Client: The target is a PASTA domain-containing protein from Sciscionella, and the starting binder is a nanobody, each numbered sequentially from its first residue.
Target sequence: MSRFGLRFRETRQVPVPSLLGLTGSEARSRASKEGLRLIEFGEGARVVSQDPMAEIWAPPGAAVTVWLDGLDVDAPPIPEPRSR
Starting binder: QVQLVESGGGSVQAGGSLRLSCAASGKDFSEFDVGWFRQAPGKEREGVAALFGPPGAQYYADSVKGRFTVSLDNAKNTVYLQMNSLKPEDTALYYCAAVNHGESLRVSRRYMDYWGQGTQVTVSA

A model of the two together, with the target as the first chain:
Amino acid sequence: MSRFGLRFRETRQVPVPSLLGLTGSEARSRASKEGLRLIEFGEGARVVSQDPMAEIWAPPGAAVTVWLDGLDVDAPPIPEPRSR
Amino acid sequence: QVQLVESGGGSVQAGGSLRLSCAASGKDFSEFDVGWFRQAPGKEREGVAALFGPPGAQYYADSVKGRFTVSLDNAKNTVYLQMNSLKPEDTALYYCAAVNHGESLRVSRRYMDYWGQGTQVTVSA
């Protein structure tokens, strides 16, 4: 009967934000706001590369990898090795 | 008490392969995000591969992508790093490290909680 009475449920996806140029902290905050998870490689101050690239659609909870480069004068000290 | 023990290092000619192992005791690896790191003489320790989130998605640094593969064997409570097409530049002390699952993973010496002692990989030209 009702061809219009059923709306298809869309698979929820979100566009990956542009994280380039953000600090690690800014990138983490931005990813969290979009419901995405972040994997950070490198010890630098700012994101120089990301995967997936911006505007690619991803499911909620997907991970975005960022590579951080550049001098990070605010980085916490490297902790002593853990033995426990 | 969580302990991580790496093994499988050794000497190999360029183009060769090695498989590193990281065995955990005290807790199951399924409860951790895991990173592999390396430190060449005179260089800072760098992350090269990661397992993130359940069930453990794989991520890599650009310098090793396509050559290295990280995997988990839950039955043996062991994480592996398969290293193929090895280059002299891969020569380093390799470490595994772990942190409880989180919403993100920082593959960084500053932010991983548990570390192994390291296993040496030497790649001859």

Consultant: Both the interfaces and the verdicts on binding are computed, scored from modelled structures, not measured.

Client: Take phenylalanine in place of Val107, in the binder's third loop. How does this edit rate for binding?

Consultant: Harmful, most likely. Val107 pairs through its backbone with the target's Glu40 and packs against Glu40 and Phe41. Phe107 keeps the pairing and Phe41 but gives up the packing on Glu40, while Tyr59 loses Ala63. The contacts alone don't clearly explain the predicted drop, so Val107 stays.

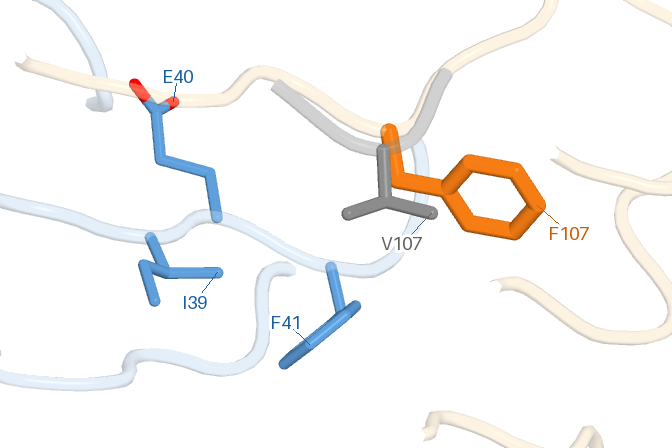
Phenylalanine in place of Val107, with the old side chain gray, the new one orange and the target's Ile39, Glu40 and Phe41 blue. In every panel, a dashed line is a polar contact in that particular model; the text follows the consensus of the predictions, so the two can differ.

Client: Next, three edits together: valine in place of Tyr59, tyrosine in place of Val107 and phenylalanine in place of Arg110. Is this design predicted to be the better binder?

Consultant: No, predicted far worse. Tyr59, at the second loop, packs on the target's Ile39, Phe41 and Ala63. Arg110 forms a salt bridge with Glu43 and reaches Ala75, Pro76 and Ile78. None of the three new residues is placed reliably. Phenylalanine cannot replace Arg110's charge, which may contribute, but the edits can't be separated. None is kept.

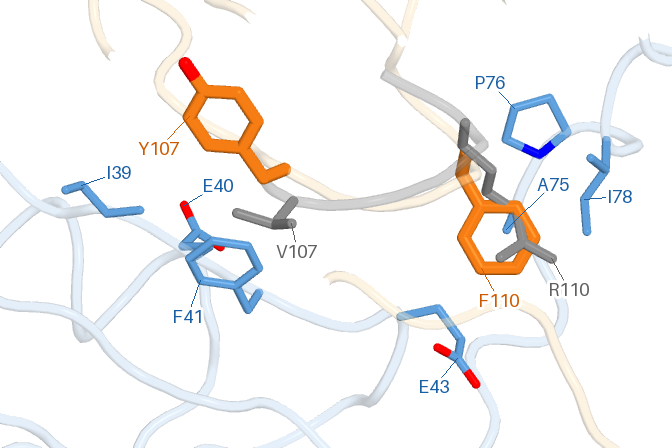
Phenylalanine in place of Arg110 and tyrosine in place of Val107, near the target's Glu40, Phe41, Glu43 and Pro76.

Client: Now phenylalanine in place of Tyr59, isoleucine in place of Glu103 and tryptophan in place of Asp113. Does this compromise binding relative to the current lead?

Consultant: Yes, it is predicted to compromise it badly. Phe59 still packs on Ile39 and Phe41 but loses Ala63. Residue 103 makes only marginal contact with Arg37 and Leu38 either way. Asp113's backbone hydrogen bond to the target's Arg82 disappears, and Trp113 finds no lasting partner. The binder also shifts, which may matter more than any single contact. The lead is unchanged.

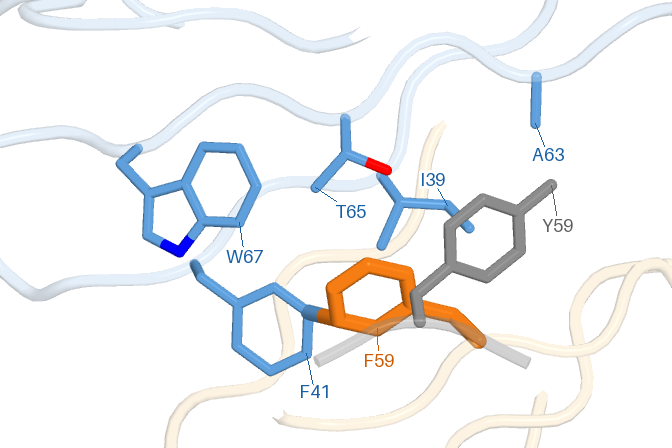
Phenylalanine in place of Tyr59, beside the target's Ile39, Phe41, Ala63, Thr65 and Trp67.

Client: What about tyrosine in place of Phe52, valine in place of Gly102 and arginine in place of Leu105? Does the set reduce affinity for the target?

Consultant: Yes, a large predicted reduction. Phe52, in the second loop, packs on Arg37, Ile39 and Ala63; Leu105, in the third, pairs by backbone with Leu38 and Glu40. The model loses confidence in all three positions. A charged arginine probably sits poorly beside nonpolar Leu38, though the trial doesn't isolate it. All three edits are dropped.

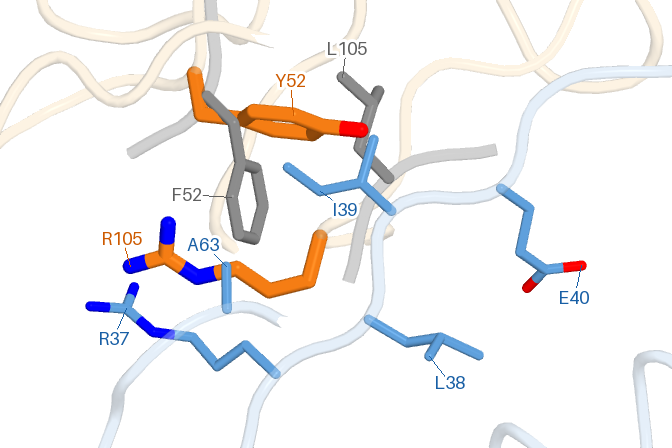
Tyrosine in place of Phe52 and arginine in place of Leu105, laid onto the earlier design's pose near the target's Arg37, Leu38, Ile39, Glu40 and Ala63.

Client: Try glutamate in place of Ser104 with tryptophan in place of Tyr114. What is your best estimate: stronger, weaker or preserved binding?

Consultant: Much weaker, by this estimate. Ser104 packs on Leu38, whereas Glu104 comes close to the target's Glu40, an acid beside an acid. That repulsion is a likely cause. Residue 114 has no steady target contact before or after, but its edit can't be cleared entirely. Neither is carried forward.

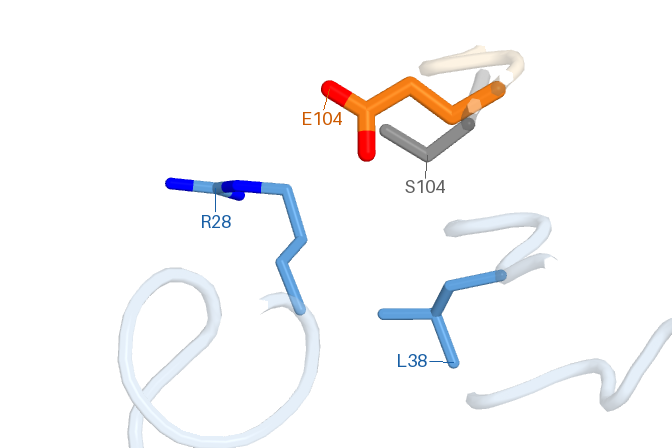
Glutamate in place of Ser104, near the target's Arg28 and Leu38.

Client: Consider isoleucine in place of Tyr59, alone. Does it impair binding?

Consultant: No, it is predicted to improve binding. Tyr59 touches Ile39, Phe41 and Ala63; Ile59 keeps the first two and swaps Ala63 for Trp67. Leu105 also gains packing on Ile39. A wholly nonpolar side chain plausibly suits this greasy patch. The current lead now carries Ile59.

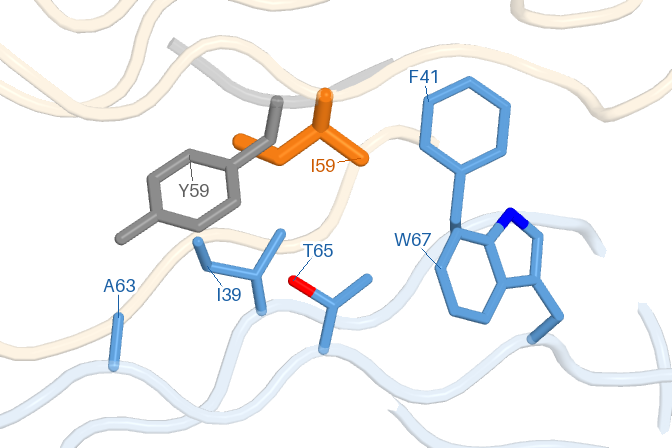
Isoleucine in place of Tyr59, beside the target's Ile39, Phe41, Ala63, Thr65 and Trp67.

Client: On that lead, put aspartate in place of Gly102, asparagine in place of Leu105 and glutamine in place of Ser108. How do these rate?

Consultant: Harmful, most likely, and severely so. Leu105 pairs with Leu38 and Glu40 and packs on Ile39; Ser108 hydrogen-bonds to Glu43; Gly102 has no steady contact. Once edited, none of the three is confidently positioned. Polar asparagine is probably a poor match for Ile39, but the blame can't be divided. The lead stands.

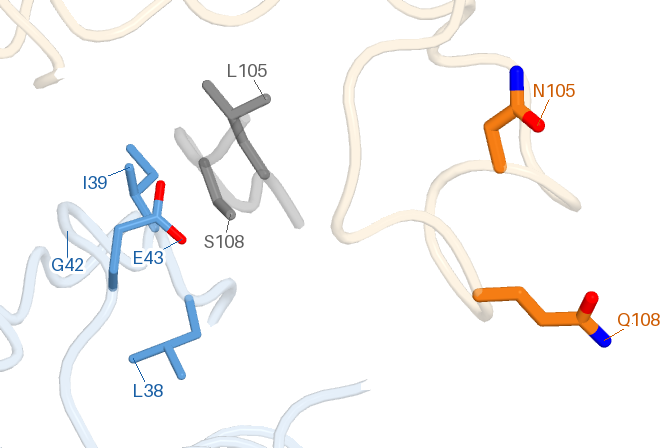
Asparagine in place of Leu105 and glutamine in place of Ser108, laid onto the earlier design's pose near the target's Leu38, Ile39, Gly42 and Glu43.

Client: Then aspartate in place of Glu103, threonine in place of Ser104 and methionine in place of Val107. Is this the better binder?

Consultant: No, predicted comparable. Asp103 gains backbone pairing with Leu38, and Thr104 adds Arg28 and Glu40 to Ser104's packing on Leu38. Met107 adds Ile39 but loses Val107's pairing with Gly42. Meanwhile, Arg109 loses its salt bridge with Glu43. Gains and losses may simply offset each other. The edits aren't adopted.

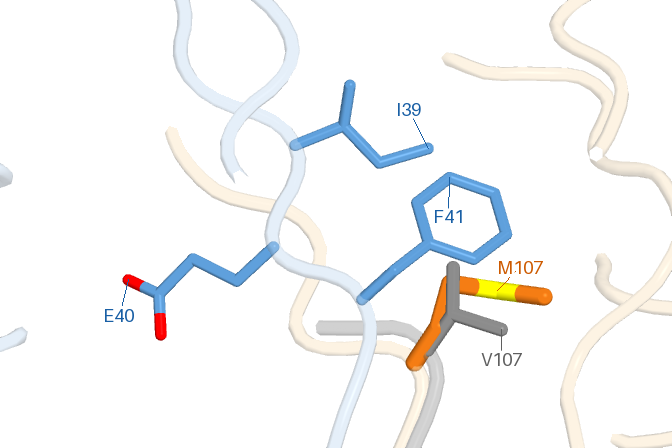
Methionine in place of Val107, near the target's Ile39, Glu40 and Phe41.

Client: Valine in place of Leu105, by itself: does it compromise binding relative to the current lead?

Consultant: Yes, it is predicted to compromise it heavily. Yet Val105 shows the same contacts as Leu105: backbone pairing with Leu38 and Glu40, and packing on Ile39. The listed contacts therefore don't explain the fall. Leu105 remains.

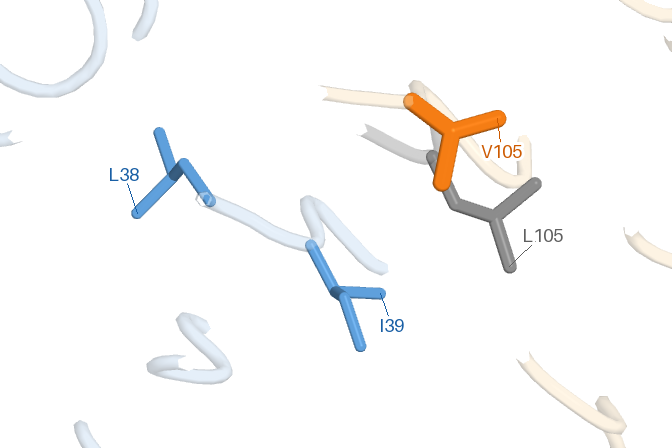
Valine in place of Leu105, near the target's Leu38 and Ile39.

Client: How about glutamine in place of Phe52, tyrosine in place of Leu105 and threonine in place of Ser108? Does that reduce affinity?

Consultant: Yes, it is expected to reduce it greatly. Phe52's packing on Arg37, Ile39 and Ala63, Leu105's on Ile39 and Ser108's bond to Glu43 all give way to uncertain placements. Replacing Phe52 with polar glutamine likely sacrifices nonpolar contact, though all three edits are entangled. The lead is untouched.

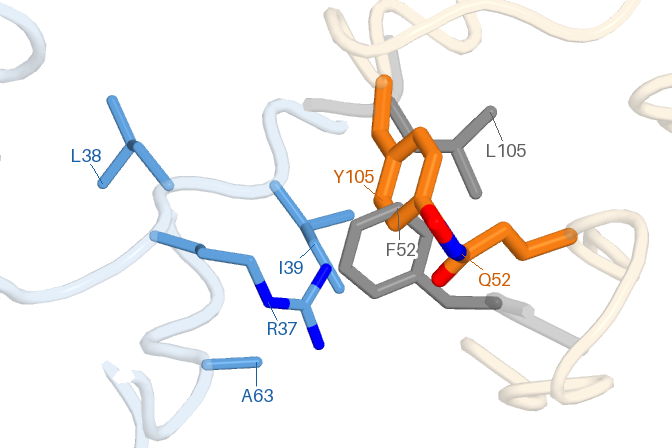
Tyrosine in place of Leu105 and glutamine in place of Phe52, near the target's Arg37, Leu38, Ile39 and Ala63.

Client: Lysine in place of Ser104 and glutamate in place of Arg106: stronger, weaker or preserved?

Consultant: Much weaker, by this estimate. Arg106 makes a salt bridge with the target's Glu40, despite lying near the like-charged Arg28. Glu106 reverses that charge, so attraction to Glu40 probably becomes repulsion. Neither new residue has a dependable position, and the pair can't be untangled. Both are rejected.

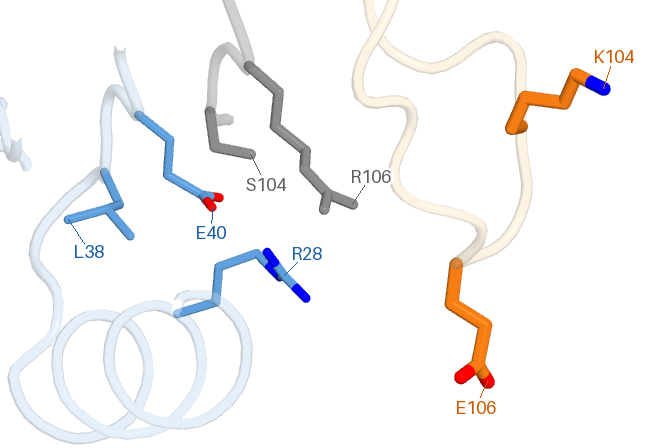
Glutamate in place of Arg106 and lysine in place of Ser104, laid onto the earlier design's pose near the target's Arg28, Leu38 and Glu40.

Client: Phenylalanine in place of Val107 again, now with glutamine in place of Arg110. Does the pair impair binding?

Consultant: No, it is predicted to improve binding. Phe107 retains Val107's pairing with Glu40 and Gly42 and its packing on Phe41. Gln110 loses everything Arg110 had: the salt bridge with Glu43 and the contacts with Ala75, Pro76 and Ile78. The binder shifts, bringing Pro54 onto Ala63 and Leu105 onto Leu38. The contacts don't clearly account for the gain, and Phe107 can't claim it, having fared worse alone beside Tyr59. Both edits join Ile59 in the lead.

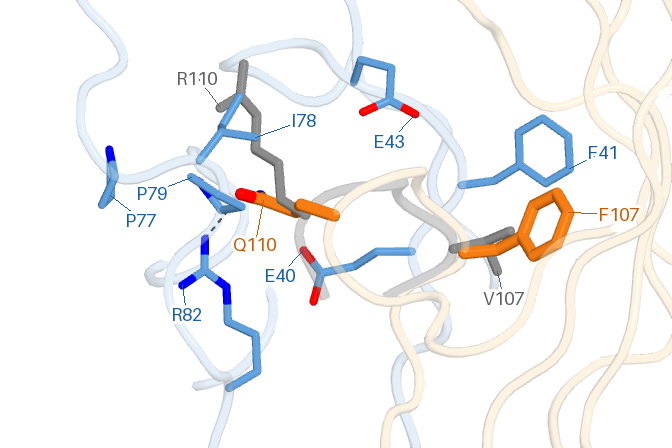
Phenylalanine in place of Val107 and glutamine in place of Arg110, near the target's Glu40, Phe41, Glu43 and Ile78.

Client: From there, threonine in place of Pro54, isoleucine in place of Leu105 and glycine in place of Ser108. How does this set rate?

Consultant: Harmful, most likely, by a large margin. Pro54 packs on Ile39 and Ala63, Leu105 on Leu38 and Ile39, and Ser108 lies only at the edge of Gly42 and Glu43. All three replacements end up poorly defined. Why is unclear from the contacts, and no single edit can be blamed. The lead holds.

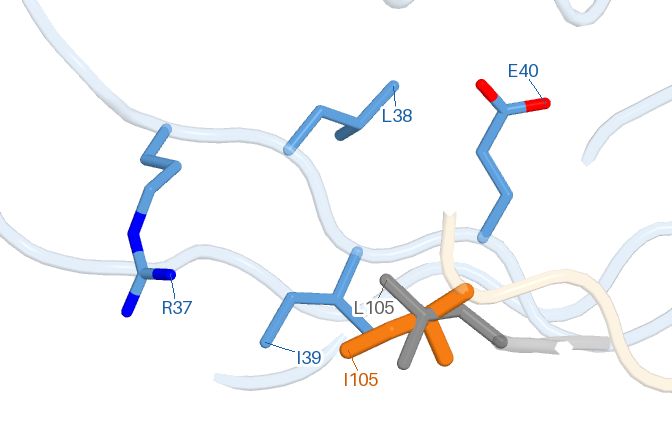
Isoleucine in place of Leu105, near the target's Arg37, Leu38, Ile39 and Glu40.

Client: And isoleucine in place of Leu105 alone? Is that the better binder?

Consultant: No, predicted worse. Ile105 keeps the backbone pairing with Glu40 but packs on Arg28 and Pro81 instead of Leu38 and Ile39. Trading two nonpolar neighbors for a charged one and a proline may be the cost. Leu105 stays.

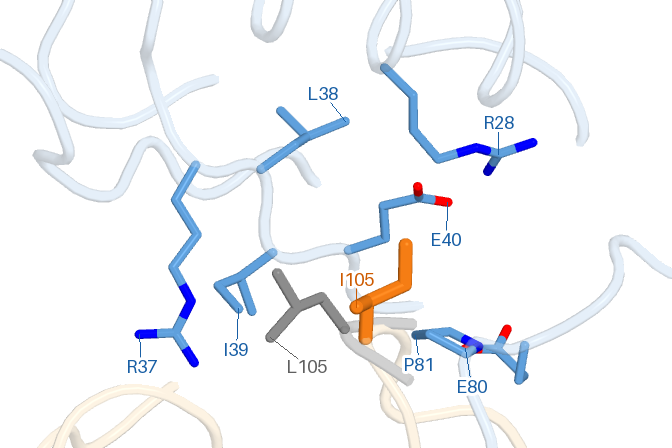
Isoleucine in place of Leu105, near the target's Arg28, Leu38, Ile39, Glu40 and Pro81.

Client: Valine in place of Leu105, with tyrosine in place of Gln110: does this compromise binding?

Consultant: Yes, it is predicted to compromise it. Val105 keeps the pairing with Glu40 but loses Leu105's packing on Leu38 and Ile39. Tyr110 gains Ala75, Pro76 and Ile78, where Gln110 has no steady contact. That new packing apparently doesn't compensate, though the two effects aren't separated. Neither edit is kept.

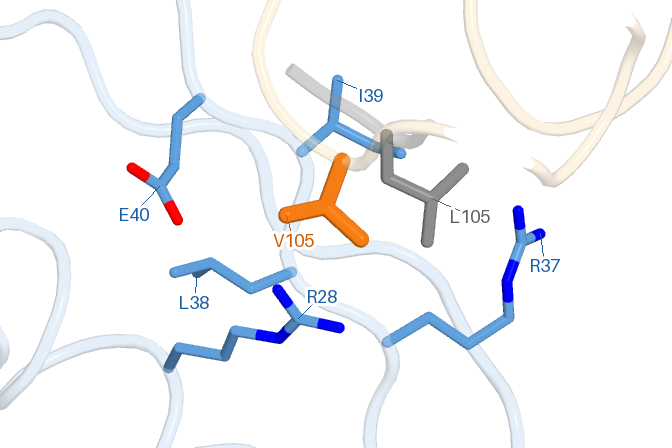
Valine in place of Leu105, near the target's Arg28, Arg37, Leu38, Ile39 and Glu40.

Client: Threonine in place of Asp28, serine in place of Pro54 and phenylalanine in place of Glu103. Does this reduce affinity?

Consultant: No, it is predicted to raise it. Glu103 only grazes Arg84, whereas Phe103 packs on Leu36 and Arg37 and adds a backbone hydrogen bond to Arg37. Residue 28, in the first loop, has no steady contact either way, and Ser54 loses Pro54's packing on Ile39 and Ala63. As the binder shifts, Phe52 regains Ile39. Phe103's new nonpolar contact is a plausible contributor, but the trio shares the credit. All three edits enter the lead.

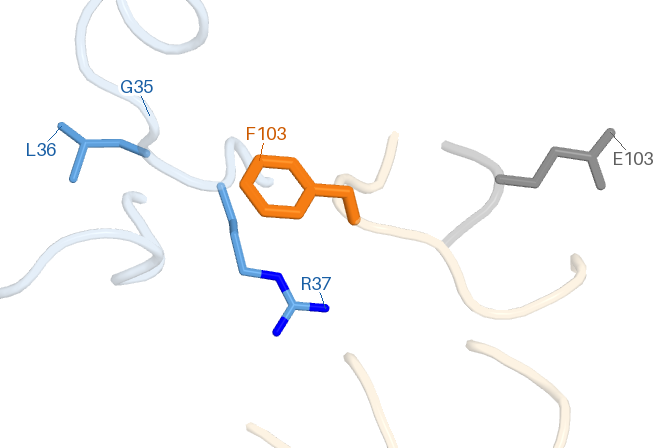
Phenylalanine in place of Glu103, with the old binder laid onto the new pose, near the target's Gly35, Leu36 and Arg37.

Client: Which design is best overall?

Consultant: This one, predicted far better than the start, with Thr28, Ser54, Ile59, Phe103, Phe107 and Gln110.
Final binder: QVQLVESGGGSVQAGGSLRLSCAASGKTFSEFDVGWFRQAPGKEREGVAALFGSPGAQIYADSVKGRFTVSLDNAKNTVYLQMNSLKPEDTALYYCAAVNHGFSLRFSRQYMDYWGQGTQVTVSA

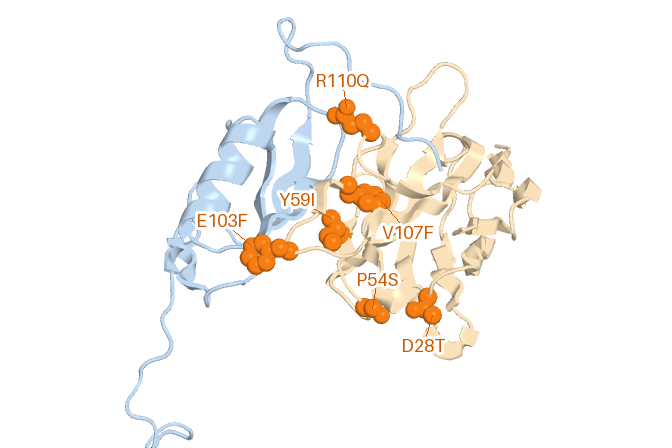
The whole final complex, target pale blue and binder pale orange, with the side chains that differ from the start as orange spheres.

Client: So what does this target want from a binder?

Consultant: The predictions favor nonpolar side chains against the target's Leu36 to Phe41 stretch and Trp67. Position 105 wants leucine: isoleucine and valine each do worse alone. Position 59 favors isoleucine over tyrosine, also shown alone. Phe52 looks worth keeping, though its replacements fail only in groups.

Phenylalanine at 103 and 107 belongs to winning combinations, but context matters: Phe107 alone does worse in the starting design, and isoleucine at 103 appears in a failed group. Position 110 can give up its arginine, at least alongside Phe107 and Ile59.

For charge, keep Arg106 facing Glu40 and Arg109 facing Glu43. Avoid acids at 104 and 106, near Glu40; both fail, though only in pairs. Small Ser104 suits Leu38, and threonine there is tolerated in one mixed set. Leave Ser108 alone for now: its replacements fail, but never in isolation.